Researcher: The binder covers a patch of loops on a leucine-rich repeat domain-containing protein from Bacteroidaceae, where acidic side chains surround aromatic and other hydrophobic ones.

The target is MKNSKENNNRMNTSIDLSRSETELCSNAFYGNKTVEKVILPDYADTVPANLFKGCINLKEVTLPMDPDIGEAAFEGCKSLTDIHISFYVGSIATNAFRGCRENIRFHADSSGINPKTLKQHIEKELGHSIELYDISGNLVVSTD

The starting design, a 63-residue minibinder, is PPRPLTEAERREVRELAAELLEEFYRRTGMPRSAYGLYIDNPDNPPEVVARIRRKAEFKIRRR

Modelled complex:
Amino acid sequence: MKNSKENNNRMNTSIDLSRSETELCSNAFYGNKTVEKVILPDYADTVPANLFKGCINLKEVTLPMDPDIGEAAFEGCKSLTDIHISFYVGSIATNAFRGCRENIRFHADSSGINPKTLKQHIEKELGHSIELYDISGNLVVSTD
Amino acid sequence: PPRPLTEAERREVRELAAELLEEFYRRTGMPRSAYGLYIDNPDNPPEVVARIRRKAEFKIRRR
Repeated sequence: MKNSKENNNRMNTSIDLSRSETELCSNAFYGNKTVEKVILPDYADTVPANLFKGCINLKEVTLPMDPDIGEAAFEGCKSLTDIHISFYVGSIATNAFRGCRENIRFHADSSGINPKTLKQHIEKELGHSIELYDISGNLVVSTD
Repeated sequence: PPRPLTEAERREVRELAAELLEEFYRRTGMPRSAYGLYIDNPDNPPEVVARIRRKAEFKIRRR
């Protein structure tokens, strides 16, 4: 797959990288004010540092299989409301979500991982509570 | 489309996929069989296998 048409990229609000054969670079979407939805490639080990920093219109992201989330990866994504977790999220760097909404909805898109355990892990990495929805669309409830 | 893998690369993919699968189970806590550390074990969830193999192939092609 080739992304050789820069003029079309300026107009694309929805970008699907799931079948991309190009390495996902740090800062690839830095300051992009057009993108609203991105599907990241399964093979990425990380959401690189600063990947979506300043993406003020980004609303929805589908994560790789089980990424670590890099420094400031979503910093300033003030429109971000939905994050889809394919299987797991590992570490979440400090300031990864700085400047984001407090009520981002996380969606567990697989049934193989206990959703209560996943929620507790993400809350530990973030340092605050989250809304996590399981594969059936039900809000996951955990005892704190 | 991705280029075909050589025989040596296919063997490297199987080896790397086994390592990635072990790490995936360890990180996630997903249930696995006692023999679940190799990619072809039929007890591994098919979607996990498919995605792990694709990740290994991507990494090998970029060496």

How do they meet?

Modeller: Binder helix 1 places F24 against the target's M65, D66 and F87, and R27 beside its D66 and D68. Helix 2 runs from the target's F87 past D42, Y43 and D45 to E21 and E23. All structures and binding changes here are computed, with none confirmed by measurement.

Researcher: Should F58I/R62A be considered a downgrade from the starting design?

Modeller: Yes, a predicted downgrade. In helix 2, I58 still meets the target's E21 and Y43 but no longer E23, while A62 gives up the salt bridge to E23. Binder R54 also loses its bridge to target D42. Uncovering this edge may contribute, though the mutations cannot be separated.

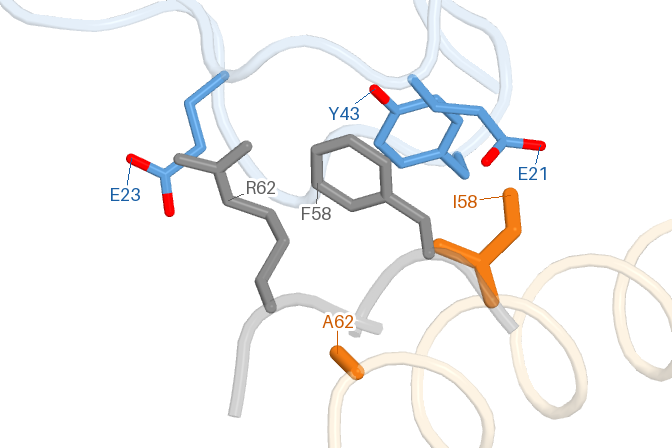
F58I/R62A near target E21, E23 and Y43, with old side chains gray, new ones orange and target residues blue. In every panel, a dashed line is a polar contact in that particular model; the discussion ignores those that don't recur across predictions.

Researcher: Is M30F/K55N/K59Y a stronger binder than the parent sequence?

Modeller: No, it is predicted to be much weaker, with no reliable placement on the target. The parent's loop residue M30 rests against target G112 and I113. Its K55 pairs with target D45 and D66, and K59 with D45, so removing both positive charges plausibly leaves those acids without partners.

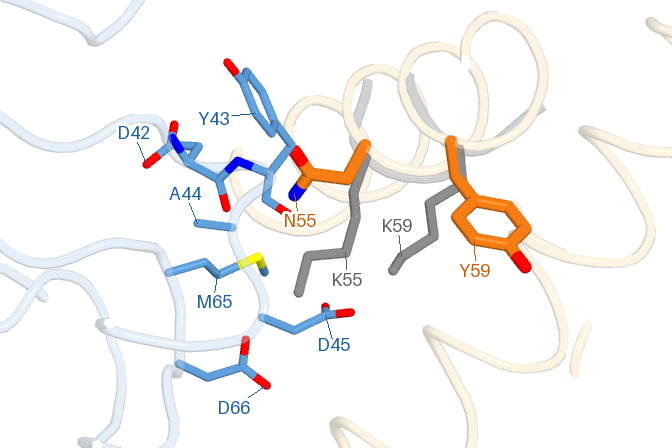
K55N/K59Y laid onto the parent's pose, near target Y43, D45 and D66.

Researcher: Is M30I/E47F neutral as far as binding goes?

Modeller: No, it is predicted to be highly detrimental, and its docking is uncertain. Branched isoleucine may fit target G112 and I113 less easily than flexible methionine. E47, in helix 2, lies against target F87, where another aromatic ring might seem suitable, but this pair offers no support for that.

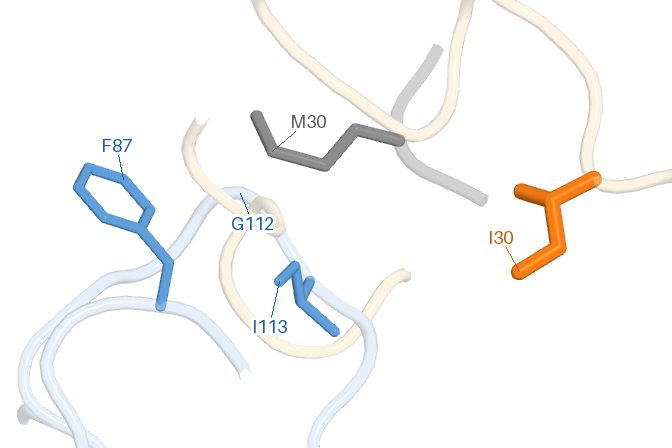
M30I laid onto the parent's pose, near target F87, G112 and I113.

Researcher: Does F24V/R54A/K55L leave the target bound more firmly?

Modeller: No, far less firmly by prediction, and no dependable complex emerges. Valine has less surface to offer the target's M65 and F87 than phenylalanine. The other mutations remove the charges facing target D42, D45 and D66, so both packing and charge pairing could suffer.

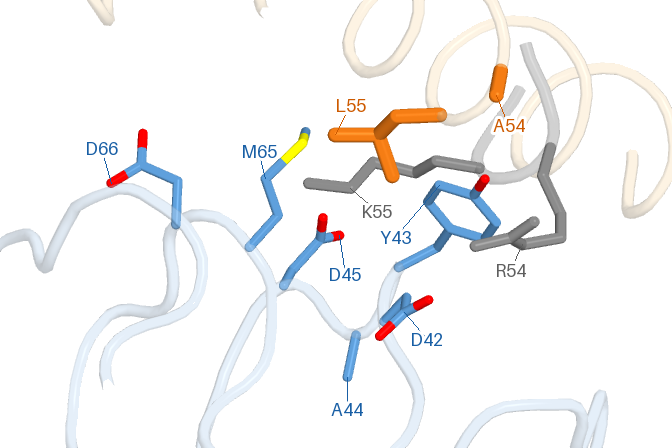
R54A/K55L near target D42, Y43, D45 and D66.

Researcher: How would you classify the effect of E47D/F58V/R62E on affinity?

Modeller: Strongly detrimental in the prediction, with the binding position unresolved. The binder's side chains facing target F87 and Y43 both shrink, and E62 puts a negative charge where arginine pairs with target E23. Repulsion is a reasonable suspect.

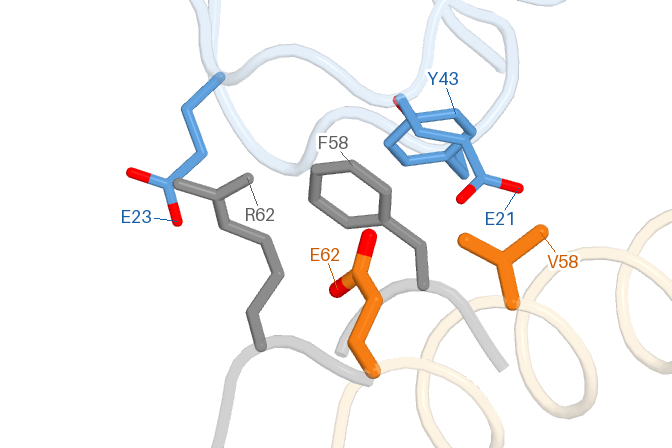
F58V/R62E near target E21, E23 and Y43.

Researcher: Is K55R/F58H/R62H an upgrade?

Modeller: Yes, a predicted upgrade, and it becomes the parent sequence. R55 keeps the salt bridge to target D66, trades the one to D45 for packing, and hydrogen-bonds to the backbone of target Y43 and A44. Arginine's broad tip suits such a network. H58 stays against target E23 and Y43 and adds a hydrogen bond to Y43. These gains apparently outweigh two costs: H62 only grazes target E21 and E23, and binder R51 loses its bridge to target D42. Binder M30 also now reaches target F87.

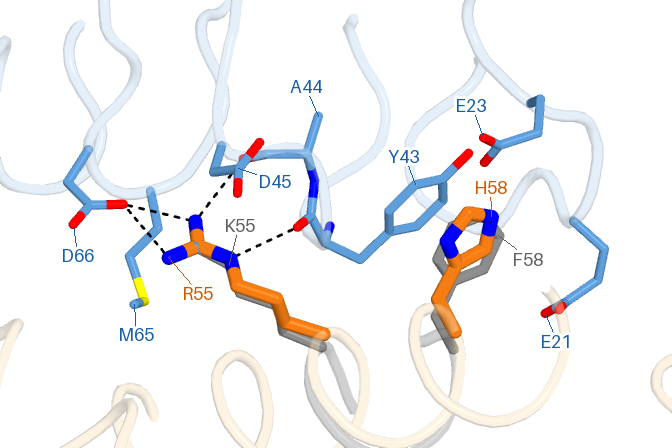
K55R/F58H near target E23, Y43, A44, D45 and D66.

Researcher: Is E47D/R51D/R54W a downgrade from this new parent?

Modeller: Yes, a large predicted downgrade. Binder D47 still touches target F87. In helix 2, however, R51 lies against target D42, M65 and F87 and hydrogen-bonds to S86, whereas D51 keeps only the M65 packing and brings its negative charge near D42. W54 covers target E21, D42 and Y43 but cannot bridge to D42. That acid thus loses a partner and gains a like charge, which probably hurts.

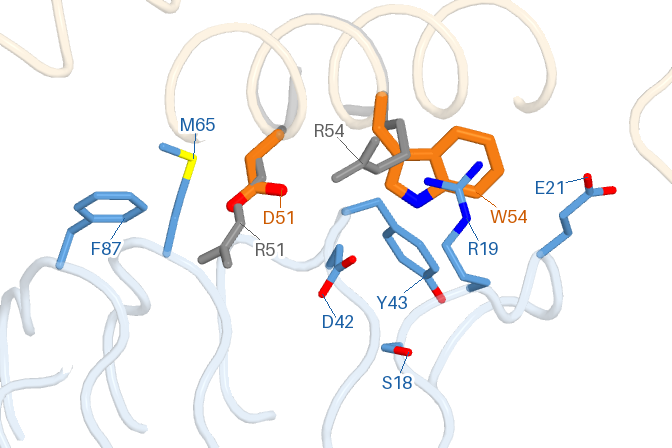
R51D/R54W near target E21, D42, Y43, M65 and F87.

Researcher: Is R27H/E47Q/R51L a stronger binder than the parent?

Modeller: No, weaker in the model. R27 forms salt bridges with target D66 and D68 and hydrogen bonds involving D66 and Y88, while the shorter H27 merely rests against Y88. Q47 hardly reaches target F87, and L51 keeps arginine's packing without the hydrogen bond to target S86. The lost polar contacts are a likely cause.

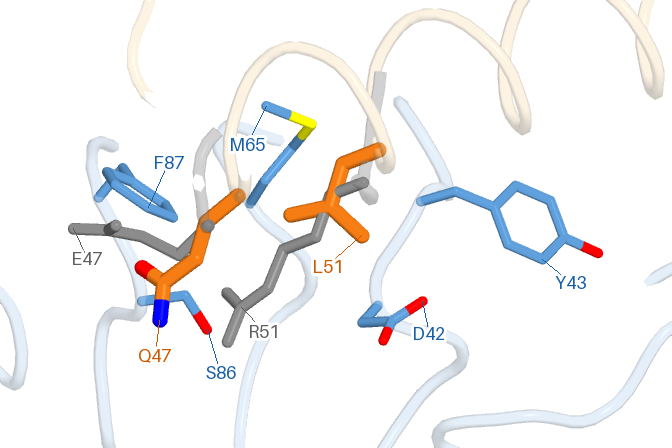
E47Q/R51L near target D42, M65, S86 and F87.

Researcher: Is F24Y/R55E a neutral change?

Modeller: No, it is computed to be very detrimental, with no trustworthy binding arrangement. Glutamate replaces arginine's hydrogen-bond donors with a negative charge between the target's D45 and D66. Tyrosine also adds a hydroxyl near target M65 and F87, whose separate effect is unknown.

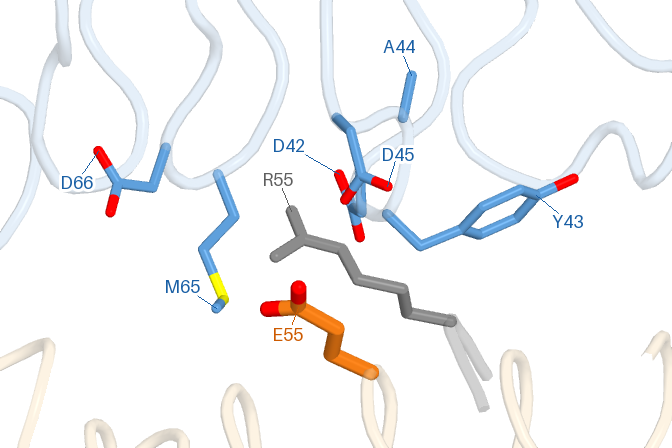
R55E near target Y43, A44, D45 and D66.

Researcher: Does F24Y/M30Y/R55L hold the target more firmly?

Modeller: No, the expected hold is far looser, and the model cannot place it with confidence. Leucine avoids repulsion but can neither pair with target D66 nor hydrogen-bond to the backbone of Y43 and A44. The tyrosines might also crowd the area around target F87.

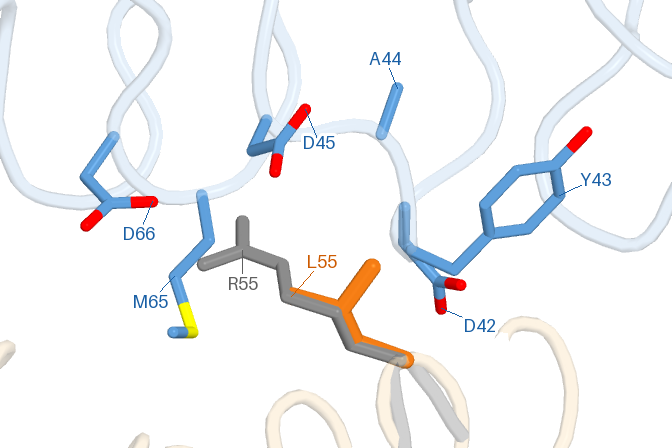
R55L laid onto the parent's pose, near target Y43, A44, D45 and D66.

Researcher: Is P2R/M30L/P31T enhancing, neutral or detrimental for affinity?

Modeller: Detrimental, as predicted. Among these binder loop residues, R2 gains a salt bridge to target E21. L30 keeps target G112 and I113 but loses F87, and T31 gives up proline's faint contact with G112. The new bridge seemingly cannot offset a shorter reach or a more flexible loop.

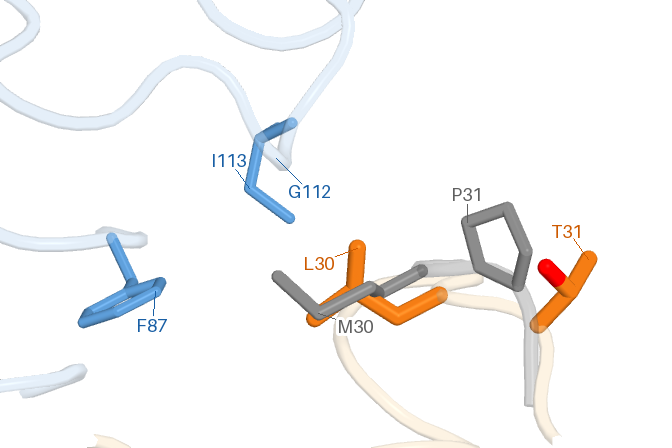
M30L/P31T near target F87, G112 and I113.

Researcher: Is P2I/R54V/R55Q an upgrade?

Modeller: No, a steep predicted downgrade, without a credible docked structure. P2 touches target E21 in the parent, and R54 bridges to target D42. Glutamine can donate hydrogen bonds but lacks R55's charge and reach, which fits the idea that the target's D45 and D66 favor a cation between them.

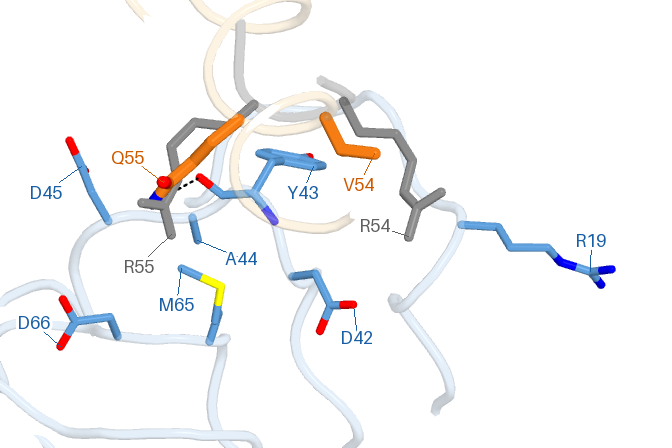
R54V/R55Q near target D42, Y43, D45 and D66.

Researcher: Should F24W/R51S count as a downgrade?

Modeller: Yes, a severe one in the prediction. W24 keeps target M65 and D66 but contacts I113 in place of F87. S51 hydrogen-bonds to target D42 and touches M65, yet loses S86 and F87. Binder M30 leaves F87 too, suggesting that uncovering this target ring is costly.

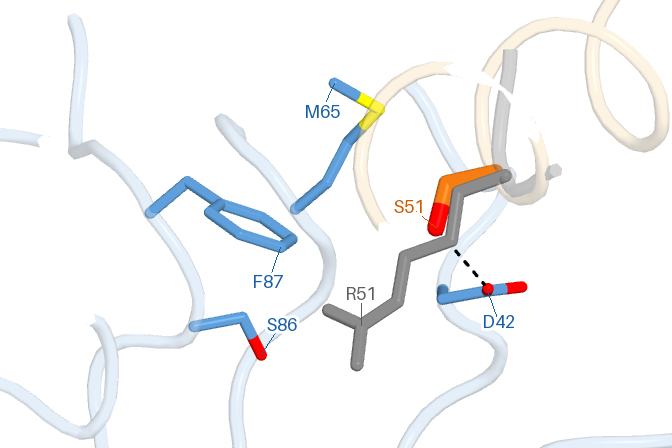
R51S near target D42, M65, S86 and F87.

Researcher: Does R51H/R54A/H58Y make a stronger binder?

Modeller: No, a much weaker one is predicted, and its position is in doubt. Both arginines beside target D42 disappear, and histidine is shorter and usually uncharged. Tyrosine may also be too long to reproduce H58's hydrogen bond to target Y43.

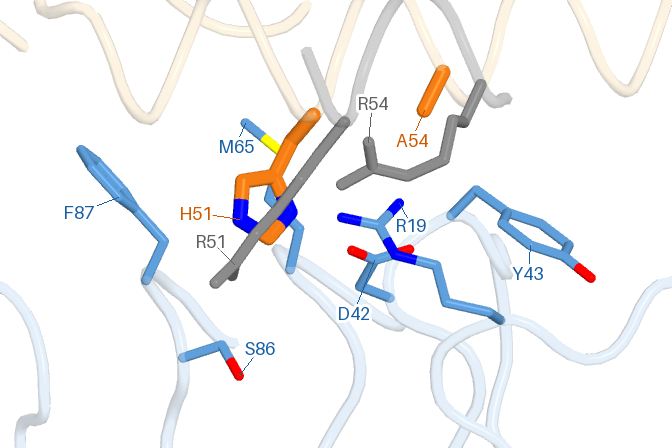
R51H/R54A near target D42, M65, S86 and F87.

Researcher: Is F24M/K59L neutral for binding?

Modeller: No, it is modelled as highly detrimental. M24 keeps the same target neighbours, M65, D66 and F87, while L59 loses the salt bridge to target D45. Binder M30 slips off target F87 and G112, and P2 off E21. New bonds from binder E47 to target S110 and from R51 to D42 do not compensate. Losing the flat ring, the charge or both could be responsible.

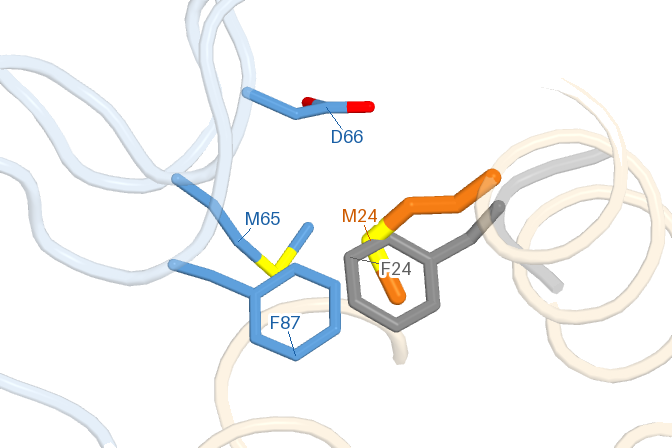
F24M near target M65, D66 and F87.

Researcher: Does A50R/R54I leave the target bound more firmly?

Modeller: Yes, more firmly by prediction, so both mutations carry forward. R54 bridges to target D42 but also sits near the positive target R19. I54 removes that like-charge pairing and nestles against target D42 and Y43. One helical turn away, R50 bridges to D42 where alanine makes no steady contact, and R51 regains its own bridge. Binder H58 shifts from target E23 toward E21. The earlier trials that remove R54 supply no replacement charge, so relocating it may be the difference.

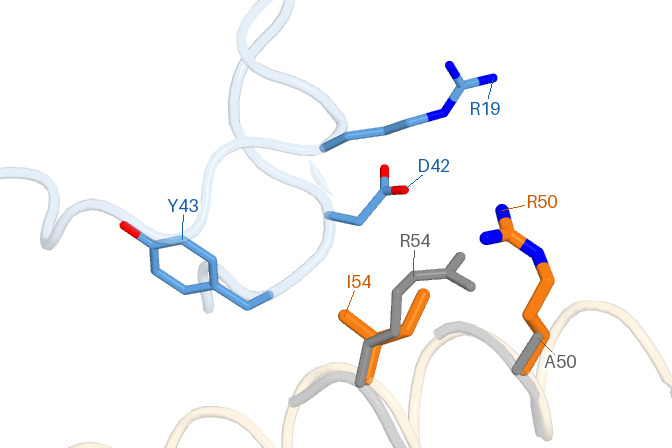
A50R/R54I near target R19, D42 and Y43.

Researcher: How would you classify T28S/A34P/E57A for affinity?

Modeller: Enhancing, according to the prediction, and it is kept. S28, in helix 1, touches target Y88 and I113 just as threonine does. Binder loop position 34 and helix position 57 make no steady contact before or after. Proline might stiffen the loop, but the contacts do not explain the gain.

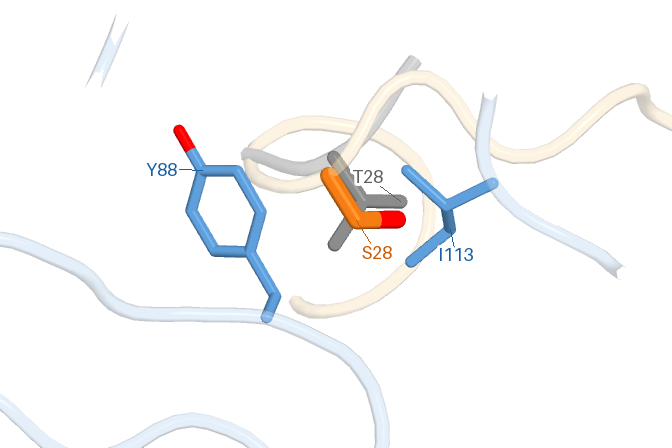
T28S near target Y88 and I113.

Researcher: Which design is best overall?

Modeller: That one, combining T28S/A34P/A50R/R54I/K55R/E57A/F58H/R62H. It is predicted to bind far better than the start, with a confidently modelled interface.

Its sequence is PPRPLTEAERREVRELAAELLEEFYRRSGMPRSPYGLYIDNPDNPPEVVRRIRIRAAHKIRHR

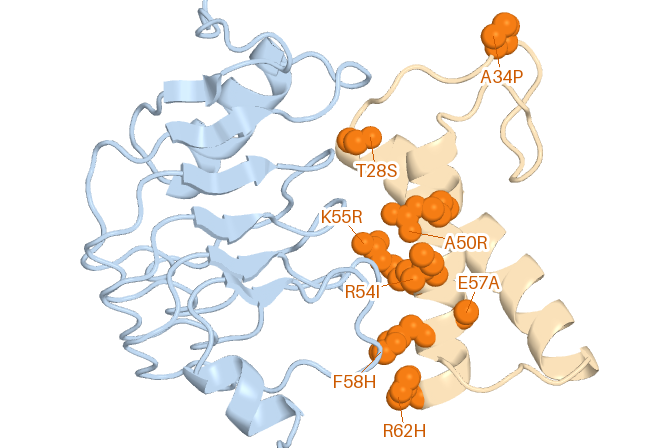
The final complex, with the target pale blue, the binder pale orange and side chains that differ from the start as orange spheres.

Researcher: What does this target want from a binder?

Modeller: The predictions favor long, positive side chains facing its acids: binder R27 at target D66 and D68, R50 and R51 at D42, K59 at D45, and R55 reaching both D66 and the backbone of Y43 and A44. They also favor a well-covered hydrophobic patch, with binder F24 and V48 over target M65 and F87, I52 against M65, and flexible M30 spanning F87, G112 and I113. Beside target Y43, the best design uses hydrophobic I54 and polar H58, which also hydrogen-bonds to target E23.

They disfavor negative charges near the target's acids, removing the charge at binder position 55, leaving target D42 unpaired, and replacing binder F24 or M30. Since every trial combines mutations, these preferences are inferences from the overall pattern.